Side-chain swaps in a minibinder against a Lachnospiraceae helix-turn-helix protein

The target was a DNA-binding helix-turn-helix protein from Lachnospiraceae, possibly a single domain of it.

Target sequence: MKERYSMEKNFGTRVRQARHKAGLTQAALAEKLNLDETTISRIENGSQATSFATMLNFSEALDVKFDYLICDYLDDSIHSKDPINAEILDMITPLPDNYKRLIRDNIRQLLEKIPPEMGEK

Starting minibinder: MSRYEEAFRLATLLVSQMRRDLREGRPLDRYILPFPGADGGPPIRIRDAADIDRLARDLARQLREIRNQ

Backbone model:
């Protein structure tokens, strides 16, 4: 029971979740990837490492972003979980690069007018 | 962005994150990785700077090999 919680945050759990969403059995996924079903089982339960090429094949076969497969190891930012930073990122993420650069330059100008917080010493 | 380019970008971010954790004295024990490795081998555990450097080199090599196919 308790071990189930810590194992649900690994790469294998993400593969299993994506496979279920795609409506595939382990055997069907193995056939799609030209792998043994036991290899799928071992990868999903976290007992086997894999090559980077195989991970890309998983991403393609399951039609998920690579980020989904490794997100449990990534932080979104140094200050993670800041809701204001998340809101700002959501506003700018869909914009074309030229608009992102314009926003960046305006942020830079604003920050030059705001003195940095003084640390002790 | 291709799946290769996204994977390369995310691998670079992960390496940078690990280096930042090490530089700032945070533990690395959360990094038990299913990649890069040989099929059939155990997960890769990251413990120190040498492990991070090995991971970065192996990732770069594997991604270049995929790109060149």
């Amino acid at each position: 029971m308790k071990e189930r919680y810590s194992m649900e945050k690994n790469f294998g759990t993400r593969v299993r979740q994506a496979r279920h969403k795609a409506g595939l059995t382990q055997a069907a996924l193995a056939e799609k990837l030209n792998l043994d079903e036991t290899t799928i089982s071992r990868i999903e339960n976290g007992s086997q490492a894999t090559s980077f090429a195989t991970m890309l094949n998983f991403s393609e076969a399951l039609d998920v972003k690579f980020d989904y497969l490794i997100c449990d190891y990534l932080d979104d930012s140094i200050h993670s979980k800041d809701p204001i930073n998340a809101e700002i990122l959501d506003m700018i993420t869909p914009l074309p690069d030229n608009y992102k650069r314009l926003i960046r330059d305006n942020i830079r100008q604003l920050l030059e007018k705001i003195p940095p917080e003084m640390g002790e010493k | 962005m291709s799946r290769y380019e996204e994977a390369f970008r995310l691998a670079t971010l992960l390496v940078s994150q690990m280096r930042r954790d090490l530089r700032e004295g945070r533990p690395l024990d959360r990094y038990i990785l299913p990649f890069p490795g040989a099929d059939g081998g155990p997960p890769i555990r990251i413990r120190d700077a040498a492990d991070i450097d090995r991971l970065a080199r192996d990732l770069a090599r594997q991604l270049r090999e995929i790109r060149n196919q």

All structures and binding effects reported here were predicted by computation, and none was measured.

The first mutant was Leu33→Phe, in the binder's loop, where leucine rested against target Tyr73. Predicted binding went down. Phenylalanine still met Tyr73, but binder Gly37 lost its backbone hydrogen bond to target Thr50, while binder Gly40 gained one to target Ala49. The larger ring may have unsettled the loop.

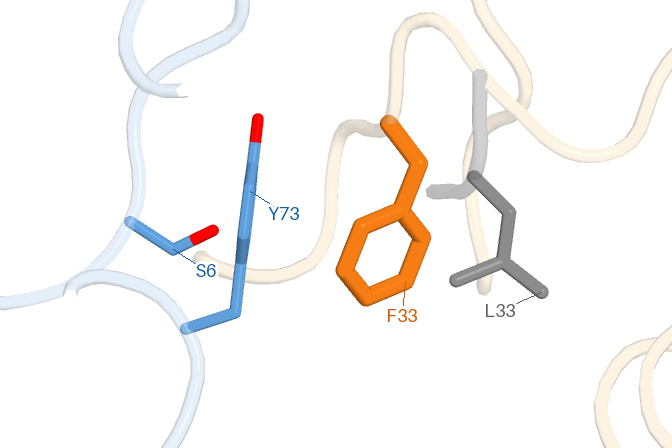
Leu33→Phe beside target Tyr73, with the old side chain gray, the new one orange and target residues blue. Each close-up shows one of several predicted models, with close polar atoms joined by dashes; some don't hold up in repeat predictions, and the text doesn't count them.

Arg3→Leu, in the binder's first helix, replaced an arginine that only grazed target Leu56 and Glu60. Per the model, the swap probably left recognition of the target intact. Leucine settled against both residues, perhaps making up for the lost positive charge near Glu60. The starting sequence remained the working design.

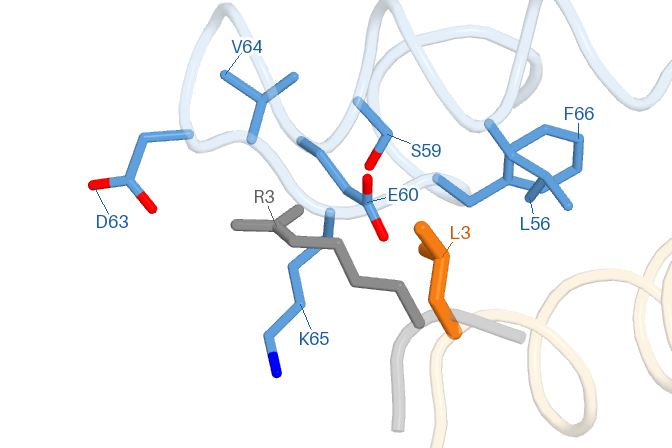
Arg3→Leu near target Leu56, Ser59 and Glu60.

Gln17→Met changed a first-helix residue that hydrogen-bonded to the backbone of target Tyr73 and Asp75 and lay against Leu74 and Asp75. The mutant behaved as a weaker binder in the prediction. Methionine kept only the Leu74 contact. It cannot donate hydrogen bonds, and new contacts from the binder's loop apparently did not cover that loss.

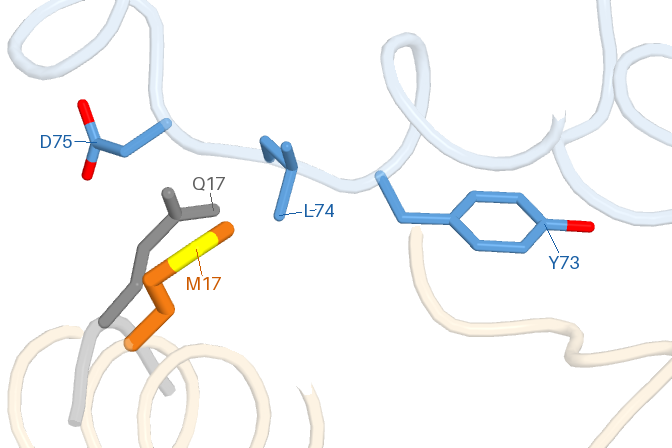
Gln17→Met beside target Tyr73, Leu74 and Asp75.

Tyr31→Trp enlarged a loop residue that just brushed target Tyr73. This mutant showed reduced predicted binding. Tryptophan made fuller contact with Tyr73, and binder Arg3 gained a salt bridge to target Glu60, but binder Gln17 lost its hydrogen bond to the Tyr73 backbone. That bond may have been worth more than the added packing.

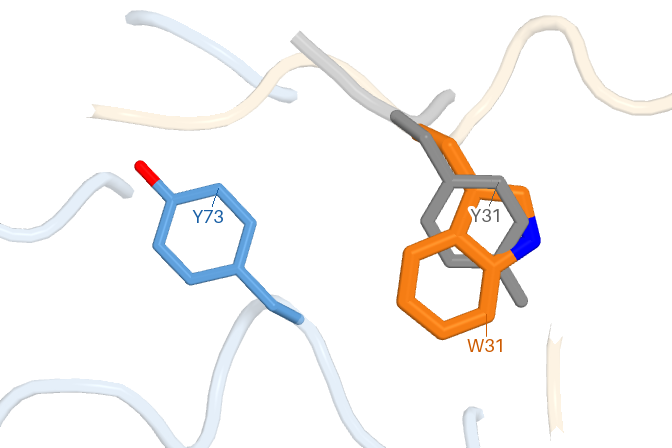
Tyr31→Trp next to target Tyr73.

Leu10→Ile altered a first-helix side chain that sat against target Phe66, Asp67 and Ile70. Per the model, it probably boosted affinity. Isoleucine kept Phe66 and Ile70 and traded the charged Asp67 for Leu74, plausibly a better match for a nonpolar side chain. Binder Arg3 also formed a salt bridge with target Glu60, and binder Pro36 reached target Ala49, although the Gly37 backbone bond was lost. This mutant became the working design.

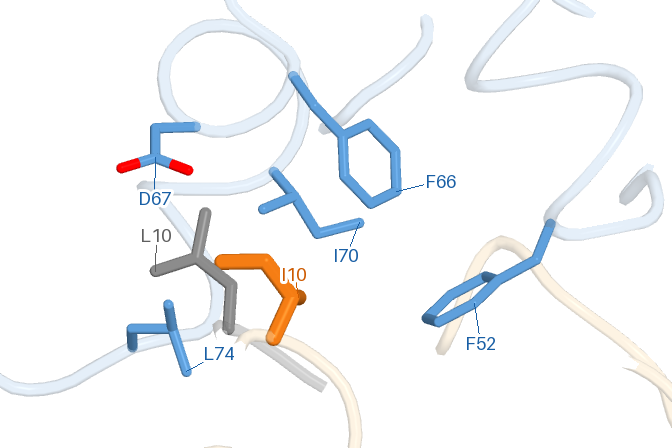
Leu10→Ile among target Phe52, Phe66, Asp67, Ile70 and Leu74.

Leu33→Phe/Phe35→Gln combined swaps in the loop, where Leu33 touched target Tyr73 and Phe35 lay against target Phe52, Met55 and Ile70. Predicted binding fell sharply. The model could not place the binder reliably, so no new contacts could be read. A polar amide would be expected to suit that hydrophobic patch poorly, but Leu33→Phe had already been unfavorable alone, and the blame could not be assigned to glutamine only.

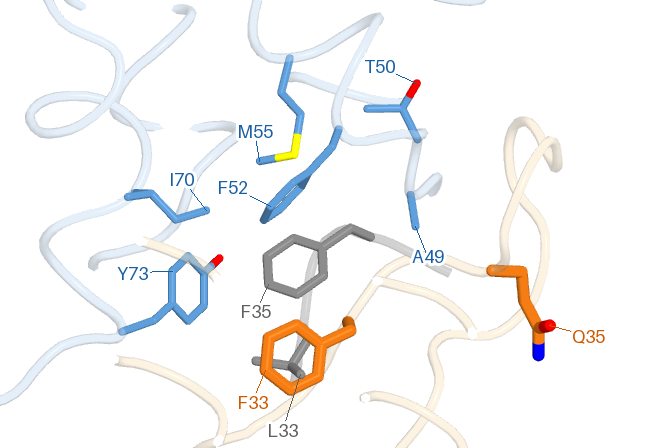
Leu33→Phe/Phe35→Gln laid onto the earlier design's pose, with target Phe52, Met55, Ile70 and Tyr73.

Arg3→Val/Gly41→Phe changed both the first helix and the loop. Arg3 by now touched target Leu56, hydrogen-bonded to Asn57 and the Ala53 backbone, and paired with Glu60, while Gly41 made a backbone hydrogen bond with target Ala49. The pair probably impaired recognition severely, according to the model. Val3 retained only Leu56, Phe41 kept the backbone bond, and binder Arg9 lost its salt bridge to target Asp67. Either the missing polar contacts or the loss of a flexible glycine could have contributed.

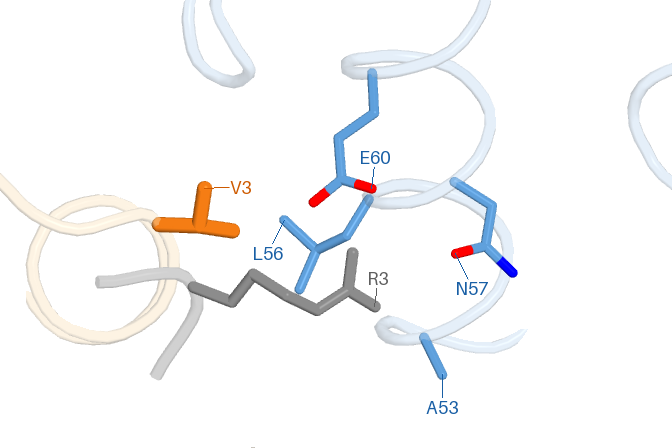
The Arg3→Val swap with target Ala53, Leu56, Asn57 and Glu60.

Arg9→Tyr/Ala11→Tyr put aromatic rings into the first helix, where Arg9 formed a salt bridge with target Asp67 and Ala11 touched target Phe52. The mutant behaved as a compromised binder in the model. Tyr9 found no lasting partner, while Tyr11 reached target Phe52, Met55 and Phe66. The binder shifted, pulling its Arg3 away from target Ala53, Leu56 and Asn57. Crowding at position 11 and the missing salt bridge were both plausible causes.

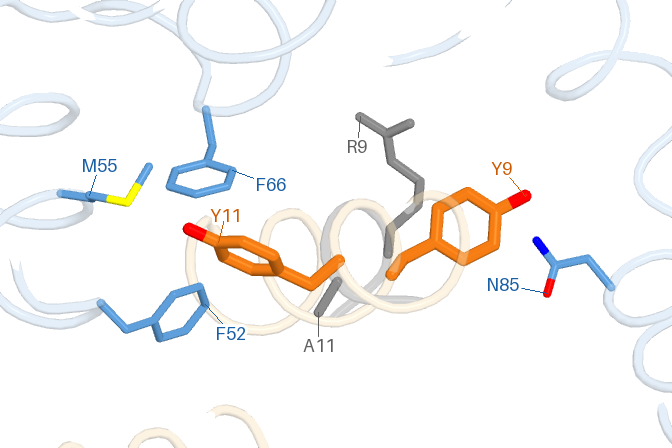
Arg9→Tyr/Ala11→Tyr with target Phe52, Met55 and Phe66, the old binder laid onto the new pose.

Ile10→Arg placed a charge where isoleucine nestled against target Phe66, Ile70 and Leu74. The mutant showed weaker predicted binding. Arginine kept Phe66 and formed a salt bridge with target Asp67, but gave up Ile70 and Leu74, and the binder again moved. The new ion pair seemed a poor exchange for covering hydrophobic surface.

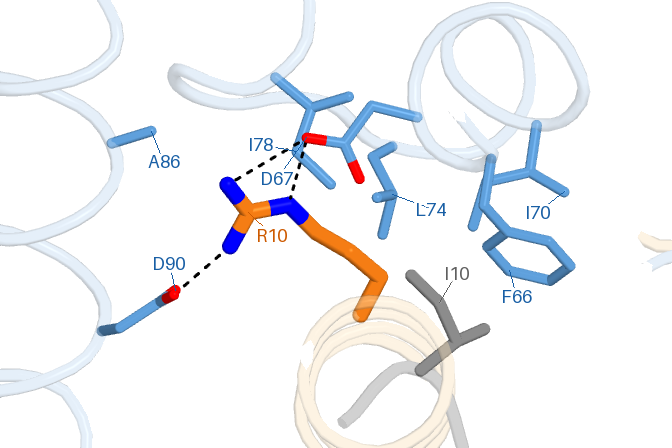
Ile10→Arg near target Phe66, Asp67, Ile70 and Leu74.

Gln17→Asn shortened the side chain that bonded to the backbone of target Tyr73 and Asp75. Per the model, this probably lowered affinity. Asparagine merely touched Asp75, and a new salt bridge from binder Arg20 to Asp75 did not rescue it. Methionine had offered length without an amide and asparagine an amide without length, suggesting that this position needed both.

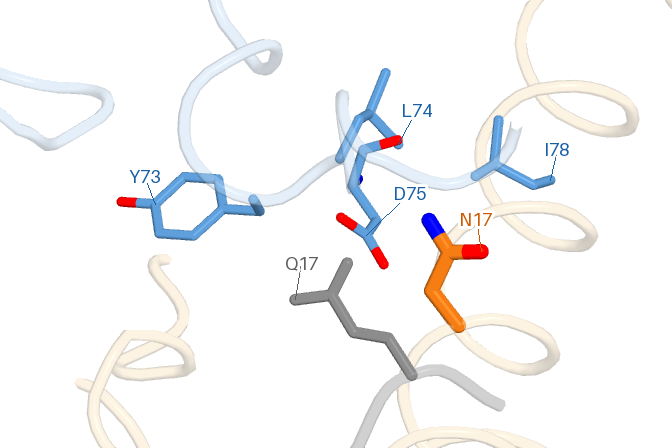
Gln17→Asn beside target Tyr73, Leu74, Asp75 and Ile78.

Arg20→Ile replaced a first-helix residue with no consistent partner on the target. Predicted binding dropped. Isoleucine only skimmed target Ile78. Elsewhere, binder Arg26 came near the like-charged target Lys81, binder Pro36 left target Ala49, and binder Asp39 gained hydrogen bonds. These mixed changes did not clearly explain the result.

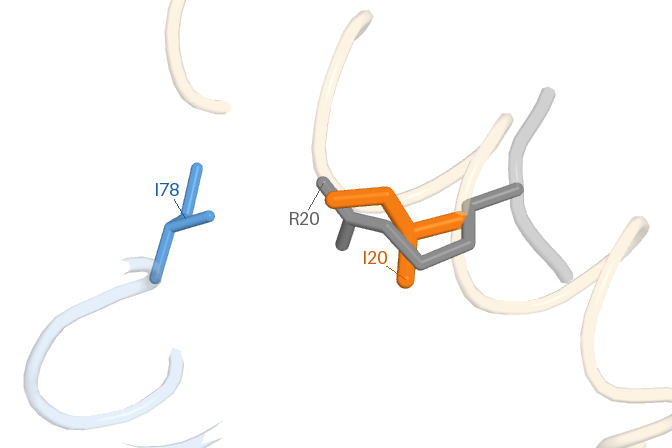
Arg20→Ile near target Ile78.

Ile32→Val/Pro36→Ser changed the loop, where Ile32 lightly touched target Tyr73 and Pro36 lay against target Ala49 and Thr50. Per the model, the pair probably enhanced recognition. Val32 stayed marginal, whereas Ser36 made a backbone hydrogen bond with Thr50, and binder Asp39 gained hydrogen bonds to target Thr50 and Ser51. Unlike proline, serine has a backbone NH and allows more backbone freedom, which may have helped the two loops pair. Neither swap was tested alone, and both entered the working design.

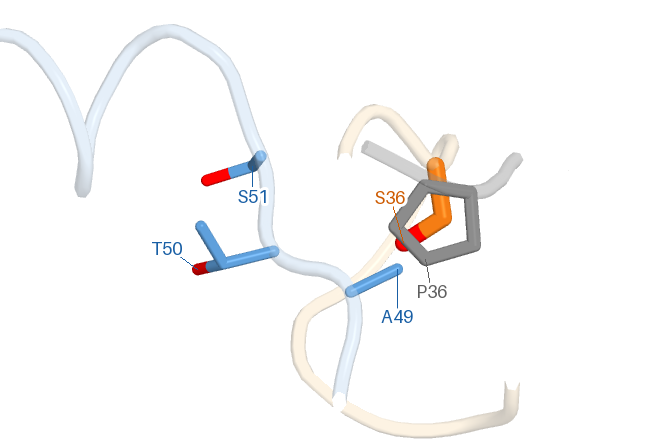
The Pro36→Ser swap beside target Ala49, Thr50 and Ser51.

Leu13→Ile altered a first-helix residue that leaned on target Leu74. The mutant behaved as an equivalent of the working design in the prediction. Isoleucine made only faint contact with Leu74, suggesting that close packing here mattered little. Leucine was retained.

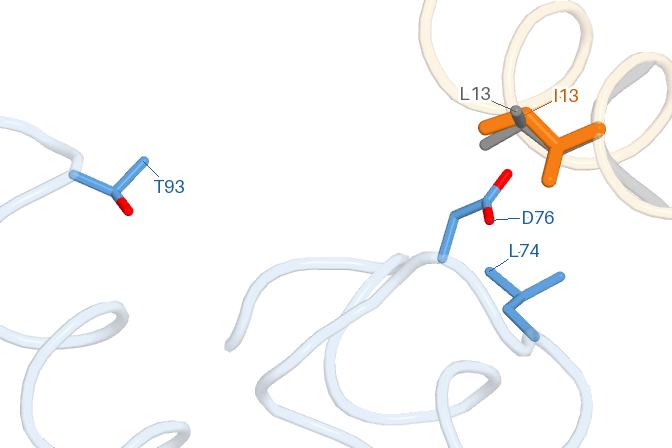
Leu13→Ile near target Leu74 and Asp76.

Phe35→Val shrank the loop residue that covered target Phe52, Met55 and Ile70. This mutant showed improved predicted binding. Valine kept Phe52 and Met55 but no longer reached Ile70, and binder Ile10 now met Phe52, although the loop lost hydrogen bonds to target Ala49 and Ser51. A smaller side chain that was still nonpolar may have let the first helix close in on Phe52. The swap was carried into the working design.

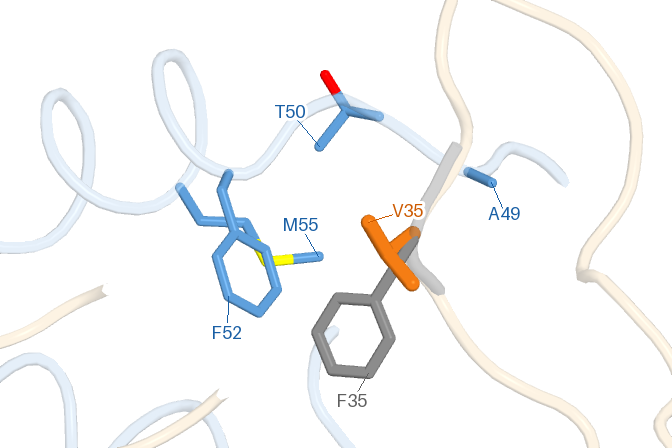
Phe35→Val with target Ala49, Thr50, Phe52 and Met55, the old binder laid onto the new pose.

Ala56→Asn, in the binder's second helix, replaced a residue at the very edge of target Met118. Per the model, it probably did not alter affinity. Asparagine made no persistent contact, as might be expected at a peripheral position, and binder Ile10 slipped off target Phe52 without evident cost. Alanine stayed.

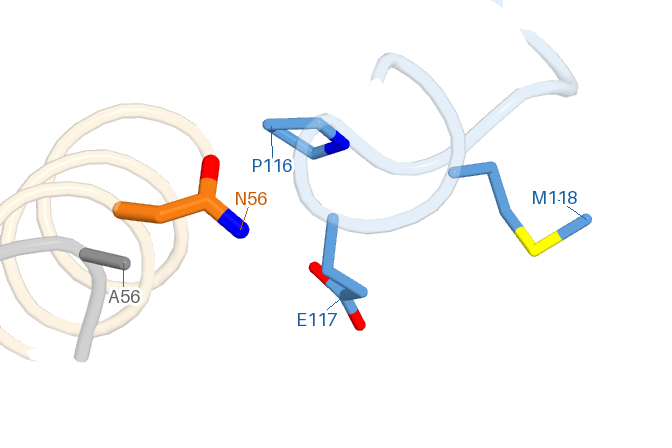
Ala56→Asn near target Pro116, Glu117 and Met118.

Arg3→Ile removed an arginine that touched target Leu56, hydrogen-bonded to Asn57 and formed a salt bridge with Glu60. Predicted binding went down. Isoleucine kept only Leu56, as valine had. Leucine had been tolerated when Arg3 was hardly engaged, so the cost here may have come from giving up established polar contacts, or from a β-branched side chain that fell short of Glu60.

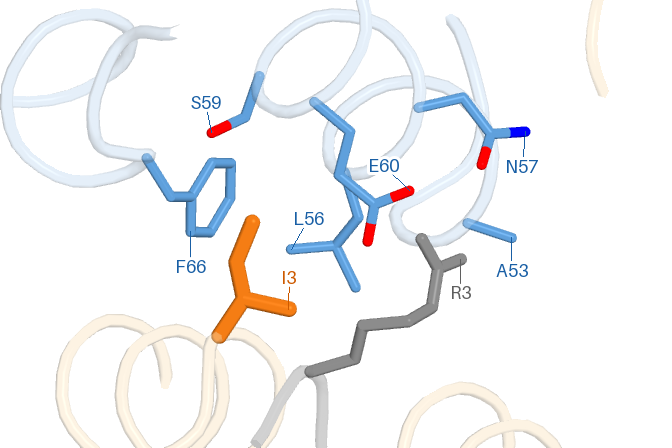
Arg3→Ile with target Leu56, Asn57 and Glu60.

The best design overall carried Leu10→Ile/Ile32→Val/Phe35→Val/Pro36→Ser. It was predicted to bind far better than the start, with a confidently modelled interface.

Final minibinder: MSRYEEAFRIATLLVSQMRRDLREGRPLDRYVLPVSGADGGPPIRIRDAADIDRLARDLARQLREIRNQ

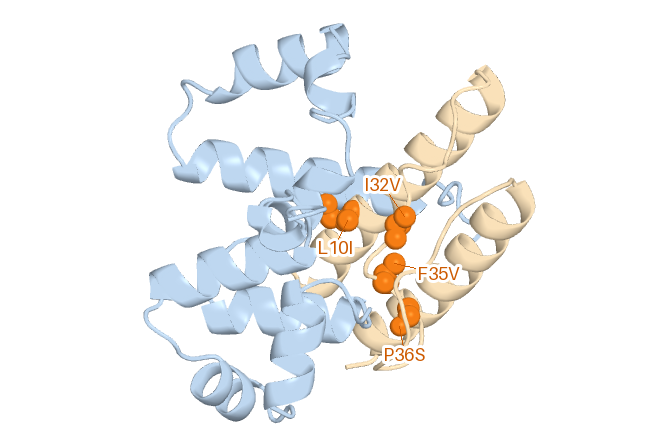
The whole final complex, with the target pale blue, the binder pale orange and side chains that differ from the start as orange spheres.

The predictions favored a close nonpolar fit to target Phe52, Met55, Phe66 and Ile70. Isoleucine at binder position 10 and valine at 35 suited this surface, with binder Ala11, Leu59 and Ile66 also gathered around Phe52. Binder Leu33 and Pro34 covered target Tyr73.

Around that core, the model favored specific polar partners: glutamine at binder position 17 for the backbone of target Tyr73 and Asp75, and arginine at 3 for target Asn57 and Glu60. The best design also kept binder Arg9 paired with target Asp67, and a loop whose Pro34, Ser36 and Gly41 backbones bonded to target Ala49 and Thr50. Binder positions 13 and 56 tolerated the modest swaps tried.

The predictions argued against larger rings at binder positions 31 and 33, arginine at 10, isoleucine at 3 or 20, and a shorter or nonpolar residue at 17. Glutamine at 35, tyrosines at 9 and 11, and phenylalanine at 41 were also suspect, though they were seen only in paired swaps.